Student: Here is a 74-residue minibinder for cysteine dioxygenase from Actinomycetes.

Target: MFAVPENTVISAVRTAPQQPTKIVREVAADRSRWAHLLRYDPVERWAALVERTATYEVWLMGWLPGQHTDLHDHGGAEGAFTVVSGALSERVARRGQPGEVLHVVRTGQSRVFGPDYVHQVANEGTDPAVSIHVFGPTRAPMVPYRLDPVDGPVQS

Starting design: SAILRRIKSLMRQTIRMIREGDDIEEIRRLVIIIVEWVQKYFGPELADISEEEIERMSYEEAREYLASLLEAIN

Co-folded model of the target and the binder:
Amino acid sequence: MFAVPENTVISAVRTAPQQPTKIVREVAADRSRWAHLLRYDPVERWAALVERTATYEVWLMGWLPGQHTDLHDHGGAEGAFTVVSGALSERVARRGQPGEVLHVVRTGQSRVFGPDYVHQVANEGTDPAVSIHVFGPTRAPMVPYRLDPVDGPVQS
Amino acid sequence: SAILRRIKSLMRQTIRMIREGDDIEEIRRLVIIIVEWVQKYFGPELADISEEEIERMSYEEAREYLASLLEAIN
Repeated sequence: MFAVPENTVISAVRTAPQQPTKIVREVAADRSRWAHLLRYDPVERWAALVERTATYEVWLMGWLPGQHTDLHDHGGAEGAFTVVSGALSERVARRGQPGEVLHVVRTGQSRVFGPDYVHQVANEGTDPAVSIHVFGPTRAPMVPYRLDPVDGPVQS
Repeated sequence: SAILRRIKSLMRQTIRMIREGDDIEEIRRLVIIIVEWVQKYFGPELADISEEEIERMSYEEAREYLASLLEAIN
């Protein structure tokens, strides 16, 4: 006989926020949830919705060499991404400071972003790359930024 | 061209997956995608093959087909 504590069942999906890194790594580890969806677009970075719940969305993205985002934030959303094939370059810009910090994100590695996080992601290598992204509560349109030499990222 | 380089990049990745014995179903899906792009950007006559034919490819058949496509679009 199995006993379930009263607080474990229904509301966990709606009211108990999950760590974005845990979610994205769990989905990435189960290829059956996304591998059949994977495509690429030779013109621009490809993306498709994998899963939508009350508190988050999971997206799959395919990046051919040279494909990139603008410098952007996520319109108040927060989340994480994991590279599942190849590698991506993430450039992070911090408000009130000039410059960017580069992170090379390789297969199996993850990055976290909060609501005020401004970054650009690119495939600067020669091989295709694949990443899985979690946005909470939903993926909002990207808000583009320019990099100011004094103030750092400023909205375009 | 960036499109040509990108198509070639995916072809080379797929050939590496074949050599490493990766999942044949994933390889066949990539071949289907590559064929669609070659037909769209270089002409349907360069990749006159059906999805059903691709779905029956062995590892060696997929490797040989991709090698011939890579040569044809150079």

How does it sit?

Tutor: It lays two helices across a patch made mostly of target loops. From helix 1, R6 hydrogen-bonds to the backbone of the target's P42, V43 and P65 and leans on L64. The binder's S9 meets P65, Q13 meets P128, and R16 forms a salt bridge with D127. The target's Y40 touches L10 from helix 1 and L30 and W37 from helix 2, with W37 also covering D41, P42 and L64. These structures are computed rather than measured, so every effect on binding is a prediction.

Student: What does L30E do in the binder's helix 2?

Tutor: Predicted binding is much weaker. Leucine rests against the target's Y40, whereas glutamate only grazes it, and the binder's R6 loses its hydrogen bond to V43. A charged group is probably a poor partner for that aromatic ring. L30 stays.

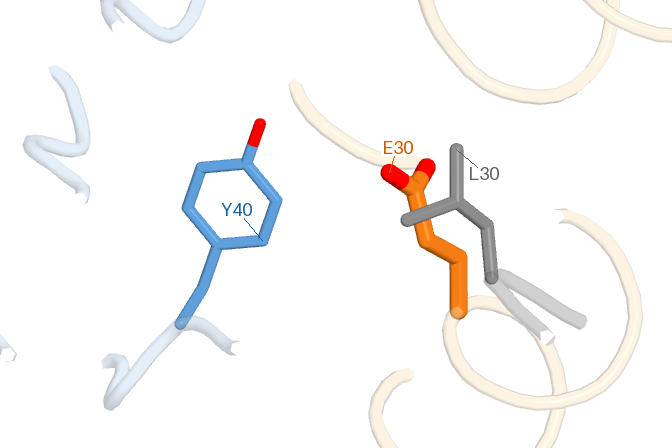
L30E beside the target's Y40, with the old side chain gray, the new one orange and the target's residues blue. Only one of the repeated predictions is pictured each time, with dashes for its possible hydrogen bonds; the description keeps to bonds found in a majority of the models.

Student: And E26Q, a turn earlier in that helix?

Tutor: The mutant ranks about level with the start. The salt bridge to the target's R31 disappears, and glutamine just brushes A35 and L38, so that charge pair seems to contribute little. The replacement is not kept.

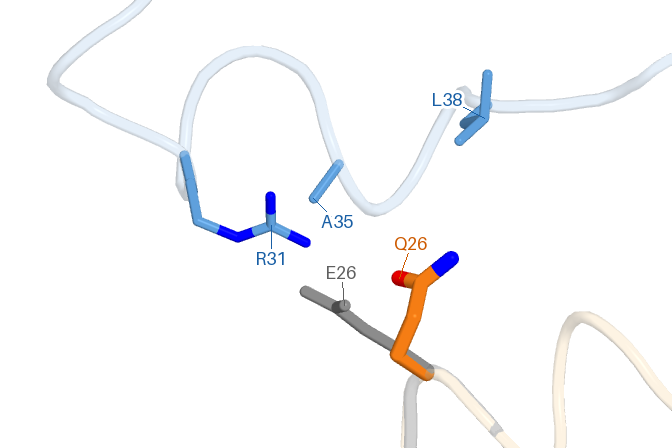
E26Q with the target's R31, A35 and L38.

Student: What about R6M in helix 1?

Tutor: It scores far below the start. Methionine cannot donate arginine's hydrogen bonds to the target backbone, which may matter, but the mutant has no reliable placement from which to read new contacts.

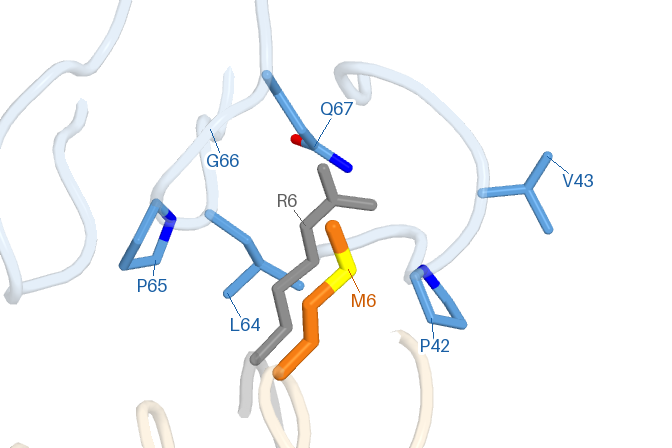
R6M near the target's P42, V43, L64 and P65.

Student: How does L10K fare?

Tutor: It is expected to be a much weaker binder. The binder settles differently, with lysine leaving the target's Y40 to touch P42 and L64 and hydrogen-bond to the P65 backbone. The binder's R6 loses its hold on those same residues, so the lysine appears to compete with it.

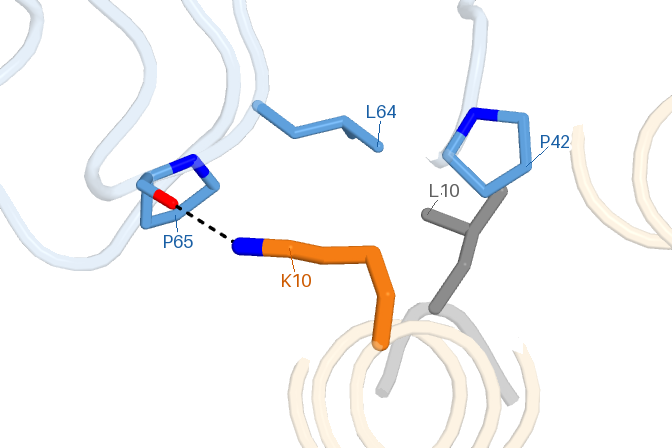
L10K with the target's P42, L64 and P65, the old binder laid onto the new pose.

Student: What happens with R6K?

Tutor: It ranks far lower than the start, and its position on the target is uncertain. Lysine keeps the positive charge but lacks arginine's flat, branched tip, which reaches the backbone of the target's P42, V43 and P65. Charge alone apparently isn't enough.

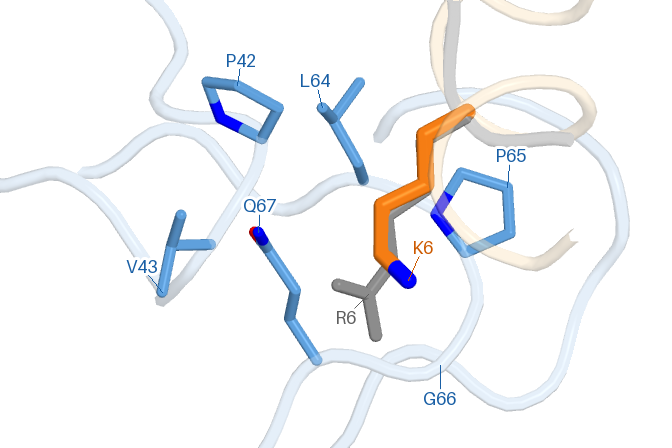
R6K near the target's P42, V43, L64 and P65.

Student: And E26L?

Tutor: Predicted binding is stronger, making this the best design so far. Leucine gives up the salt bridge and only skims the target's R31, A35 and L38. However, the binder's loop residue D22 now pairs with R31, and its R29 hydrogen-bonds to the A35 backbone. The benefit may come through these neighbors more than through leucine's own contacts.

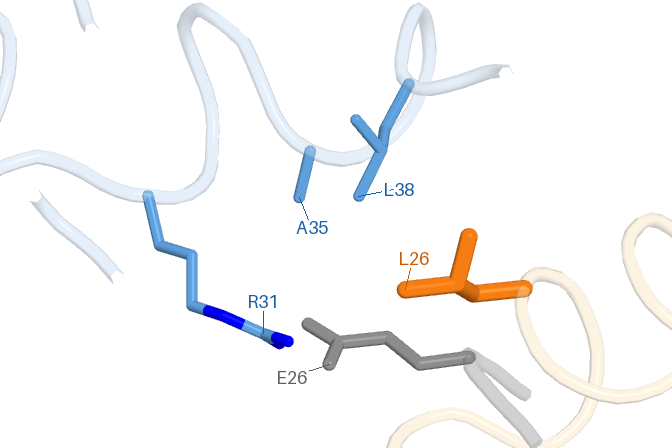
E26L with the target's R31, A35 and L38.

Student: With E26L carried forward, what does E36K do?

Tutor: That mutant scores far below the best design so far. The glutamate lies just within reach of the target's R39, and with lysine the binder has no dependable placement. Repulsion between the positive side chains is a plausible cause, though unconfirmed.

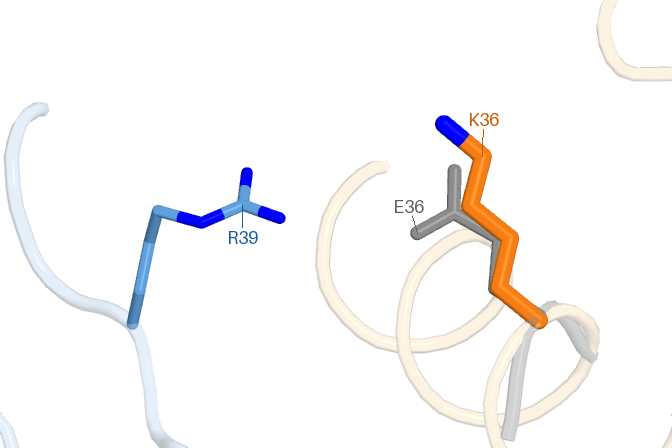
E36K near the target's R39, the variant laid onto the earlier design's pose.

Student: How about R6W?

Tutor: It ranks lower. Tryptophan lies against the target's P42, L64 and P65 but makes none of arginine's backbone hydrogen bonds. The binder's S9 trades P65 for a hydrogen bond to D127, and its L10 reaches P128, while its R29 lets go of A35. The new contacts seem not to make up for the losses.

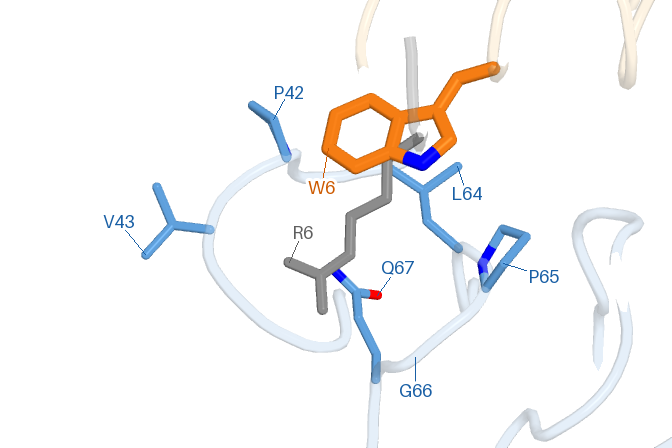
R6W among the target's P42, V43, L64 and P65.

Student: And R6I?

Tutor: Predicted binding is about unchanged, so R6 stays. Isoleucine keeps only the contact with the target's L64. The binder's L10 gains P128, and its Q13 touches D127 and hydrogen-bonds to the P128 backbone, perhaps offsetting losses at P65, R31 and A35. Arginine's hydrogen bonds are therefore not indispensable in this design.

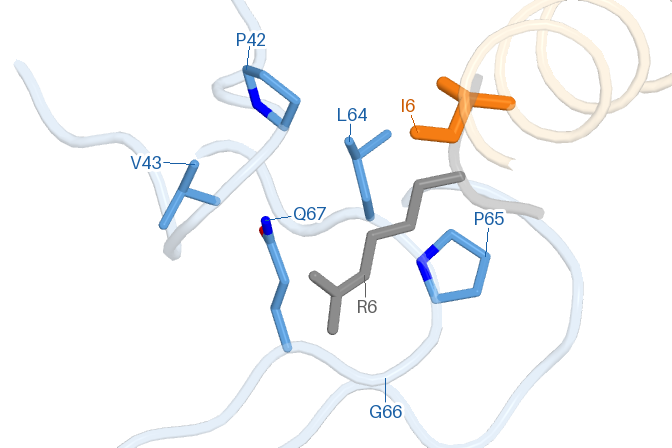
R6I among the target's P42, V43, L64 and P65.

Student: What does the binder's Y41R do in helix 2?

Tutor: It is expected to be a weaker binder. Tyrosine rests on the target's P42, but arginine finds no lasting partner. Although the binder's I3, R6 and I7 close in on P42, its W37 comes away from Y40 and L64. The tyrosine ring may both suit proline and help seat W37.

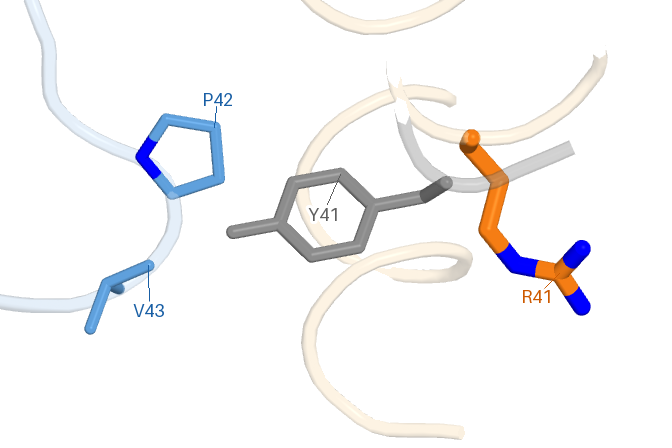
Y41R beside the target's P42 and V43.

Student: And I3R, near the binder's N-terminus?

Tutor: It scores far below the best design so far. Both side chains only graze the target's P42 and V43, so the contacts don't explain the drop.

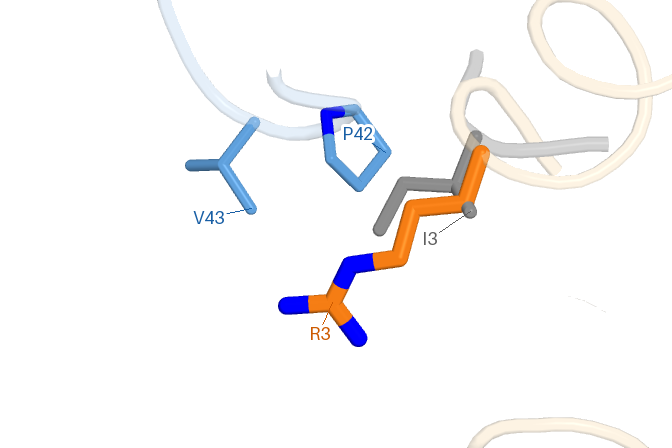
I3R beside the target's P42 and V43.

Student: How does R6K behave now that L26 is present?

Tutor: Predicted binding is much weaker here too. Lysine keeps the hydrogen bond to the target's P42 backbone and still touches L64, but misses V43 and P65. The binder's L10 and Q13 make the same gains as with isoleucine, while its S9 leaves P65, R29 leaves A35 and L30 leaves Y40.

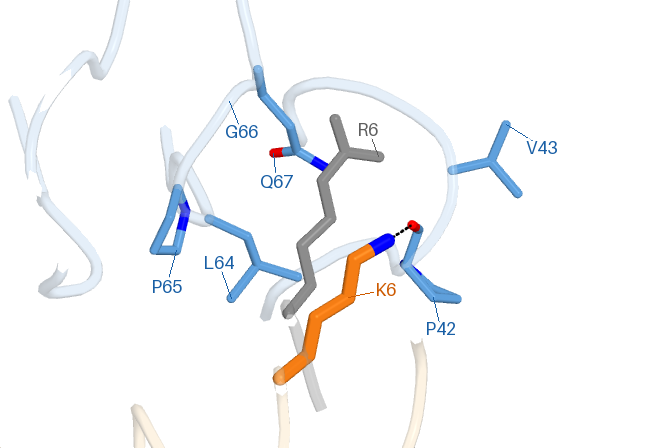
R6K in the design carrying L26, with the target's P42, V43, L64 and P65.

Student: What about R6N?

Tutor: This mutant ranks far lower. The short asparagine touches the target's L64 without arginine's backbone hydrogen bonds, and the other changes match those with lysine. Both mutants separate the binder's L30 from Y40, which isoleucine and tryptophan do not. That may contribute to their larger drops.

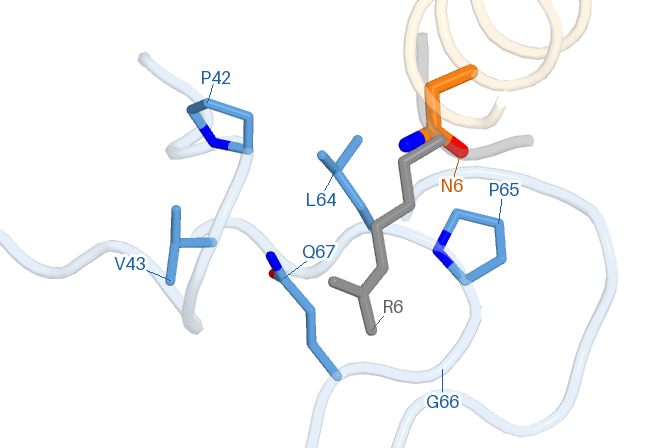
R6N among the target's P42, V43, L64 and P65.

Student: And L10F?

Tutor: It is expected to be a much weaker binder. Phenylalanine keeps the target's Y40 and adds L64 and P128, but the binder's R6 loses V43, its S9 loses P65 and its D22 loses R31. Despite some other new contacts, the larger ring seems to disturb the fit. With the lysine result, this suggests that both size and nonpolar character matter here.

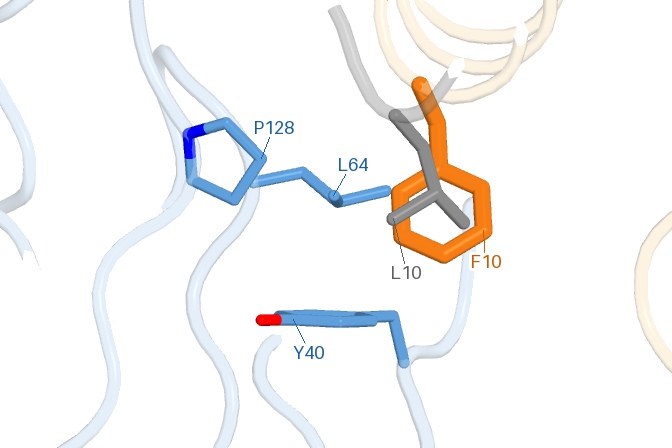
L10F with the target's Y40, L64 and P128.

Student: What does I33S do in helix 2?

Tutor: It scores above the best design so far and takes its place. Isoleucine presses against the target's R39, while serine hardly reaches it, and the binder's R29 loses its hydrogen bond to A35. The contacts offer no clear reason for the gain, though a small polar group may be easier to accommodate beside a charged arginine.

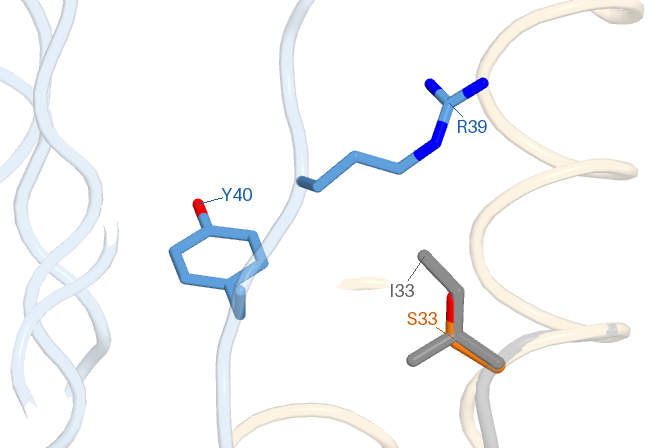
I33S beside the target's R39 and Y40.

Student: With E26L/I33S in place, how does R16E fare?

Tutor: Predicted binding is weaker. The salt bridge with the target's D127 is gone, and glutamate holds on to nothing. The binder repositions, its M17 reaching P128 while its S9 loses P65 and the T126 backbone. An acidic side chain probably sits poorly near aspartate.

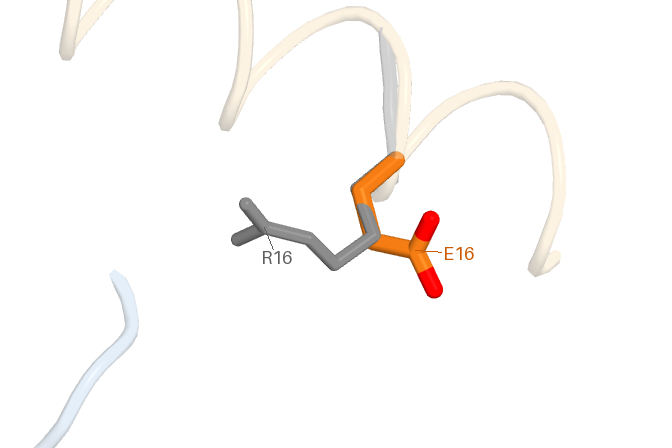
R16E, with the old binder laid onto the new pose and no target residue close enough to draw.

Student: And S9K in the same helix?

Tutor: It ranks about the same and is not kept. Serine touches the target's P65 and hydrogen-bonds to the T126 backbone, whereas lysine makes no consistent contact. The binder moves, and its R6 loses V43, L64 and P65. Its L10 picks up P42 and L64 and its M17 picks up P128, which may compensate.

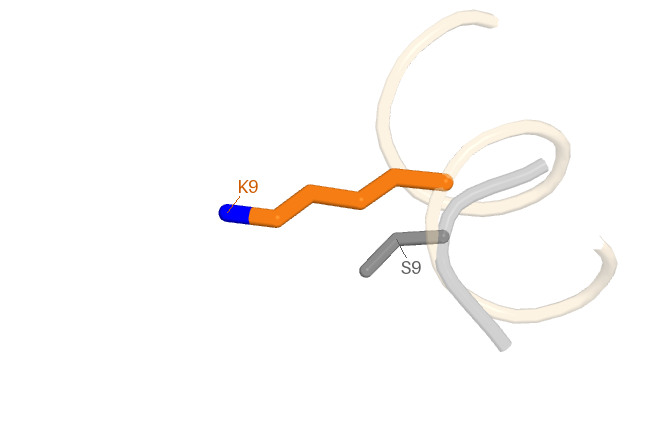
S9K, with the old binder laid onto the new pose and no target residue near enough to show.

Student: What about I3M?

Tutor: It scores roughly level, so I3 stays. Methionine makes fuller contact with the target's P42, while the binder's S9 exchanges its T126 hydrogen bond for contact with P128. Given the arginine result, this position may prefer a nonpolar side chain without rewarding extra contact.

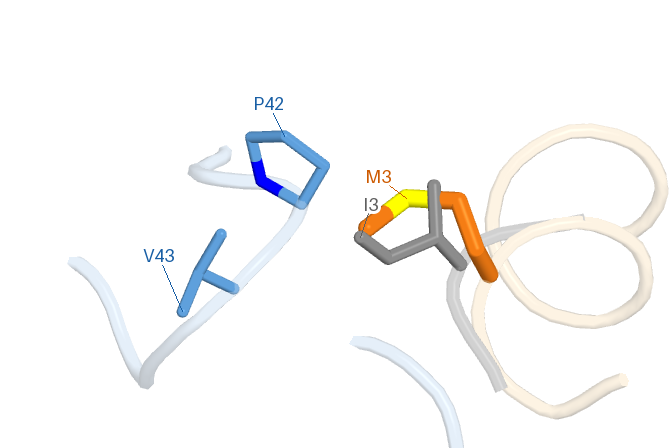
I3M beside the target's P42 and V43.

Student: Which design is best overall?

Tutor: The one carrying E26L/I33S. It ranks far higher than the start, and its interface is modeled with confidence.

Final design: SAILRRIKSLMRQTIRMIREGDDIELIRRLVISIVEWVQKYFGPELADISEEEIERMSYEEAREYLASLLEAIN

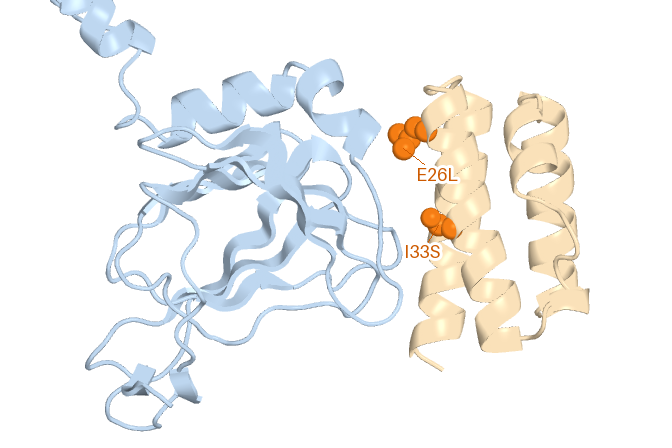
The whole final complex, with the target pale blue, the binder pale orange and the side chains that differ from the start as orange spheres.

Student: So what does this target want from a binder?

Tutor: The predictions favor a nonpolar center, with the binder's L10 and L30 against the target's Y40, Y41 on P42, and W37 spanning Y40, D41, P42 and L64, although W37 itself is never varied. At binder position 6 they favor arginine reaching the backbone of the target's loops, with isoleucine a comparable alternative once L26 is present.

Around that center, they favor the binder's R16 opposite D127, its E36 near R39, a small serine at 33 and a nonpolar residue at 3. Leucine is preferred at 26, with the binder's D22 supplying the salt bridge to R31.

They disfavor the charged replacements tried at binder positions 3, 10, 30 and 41, charge reversal at 16 or 36, phenylalanine at 10, and methionine, lysine, asparagine or tryptophan at 6. Extra contact at one position is no guarantee of stronger predicted binding, especially when neighboring residues lose theirs.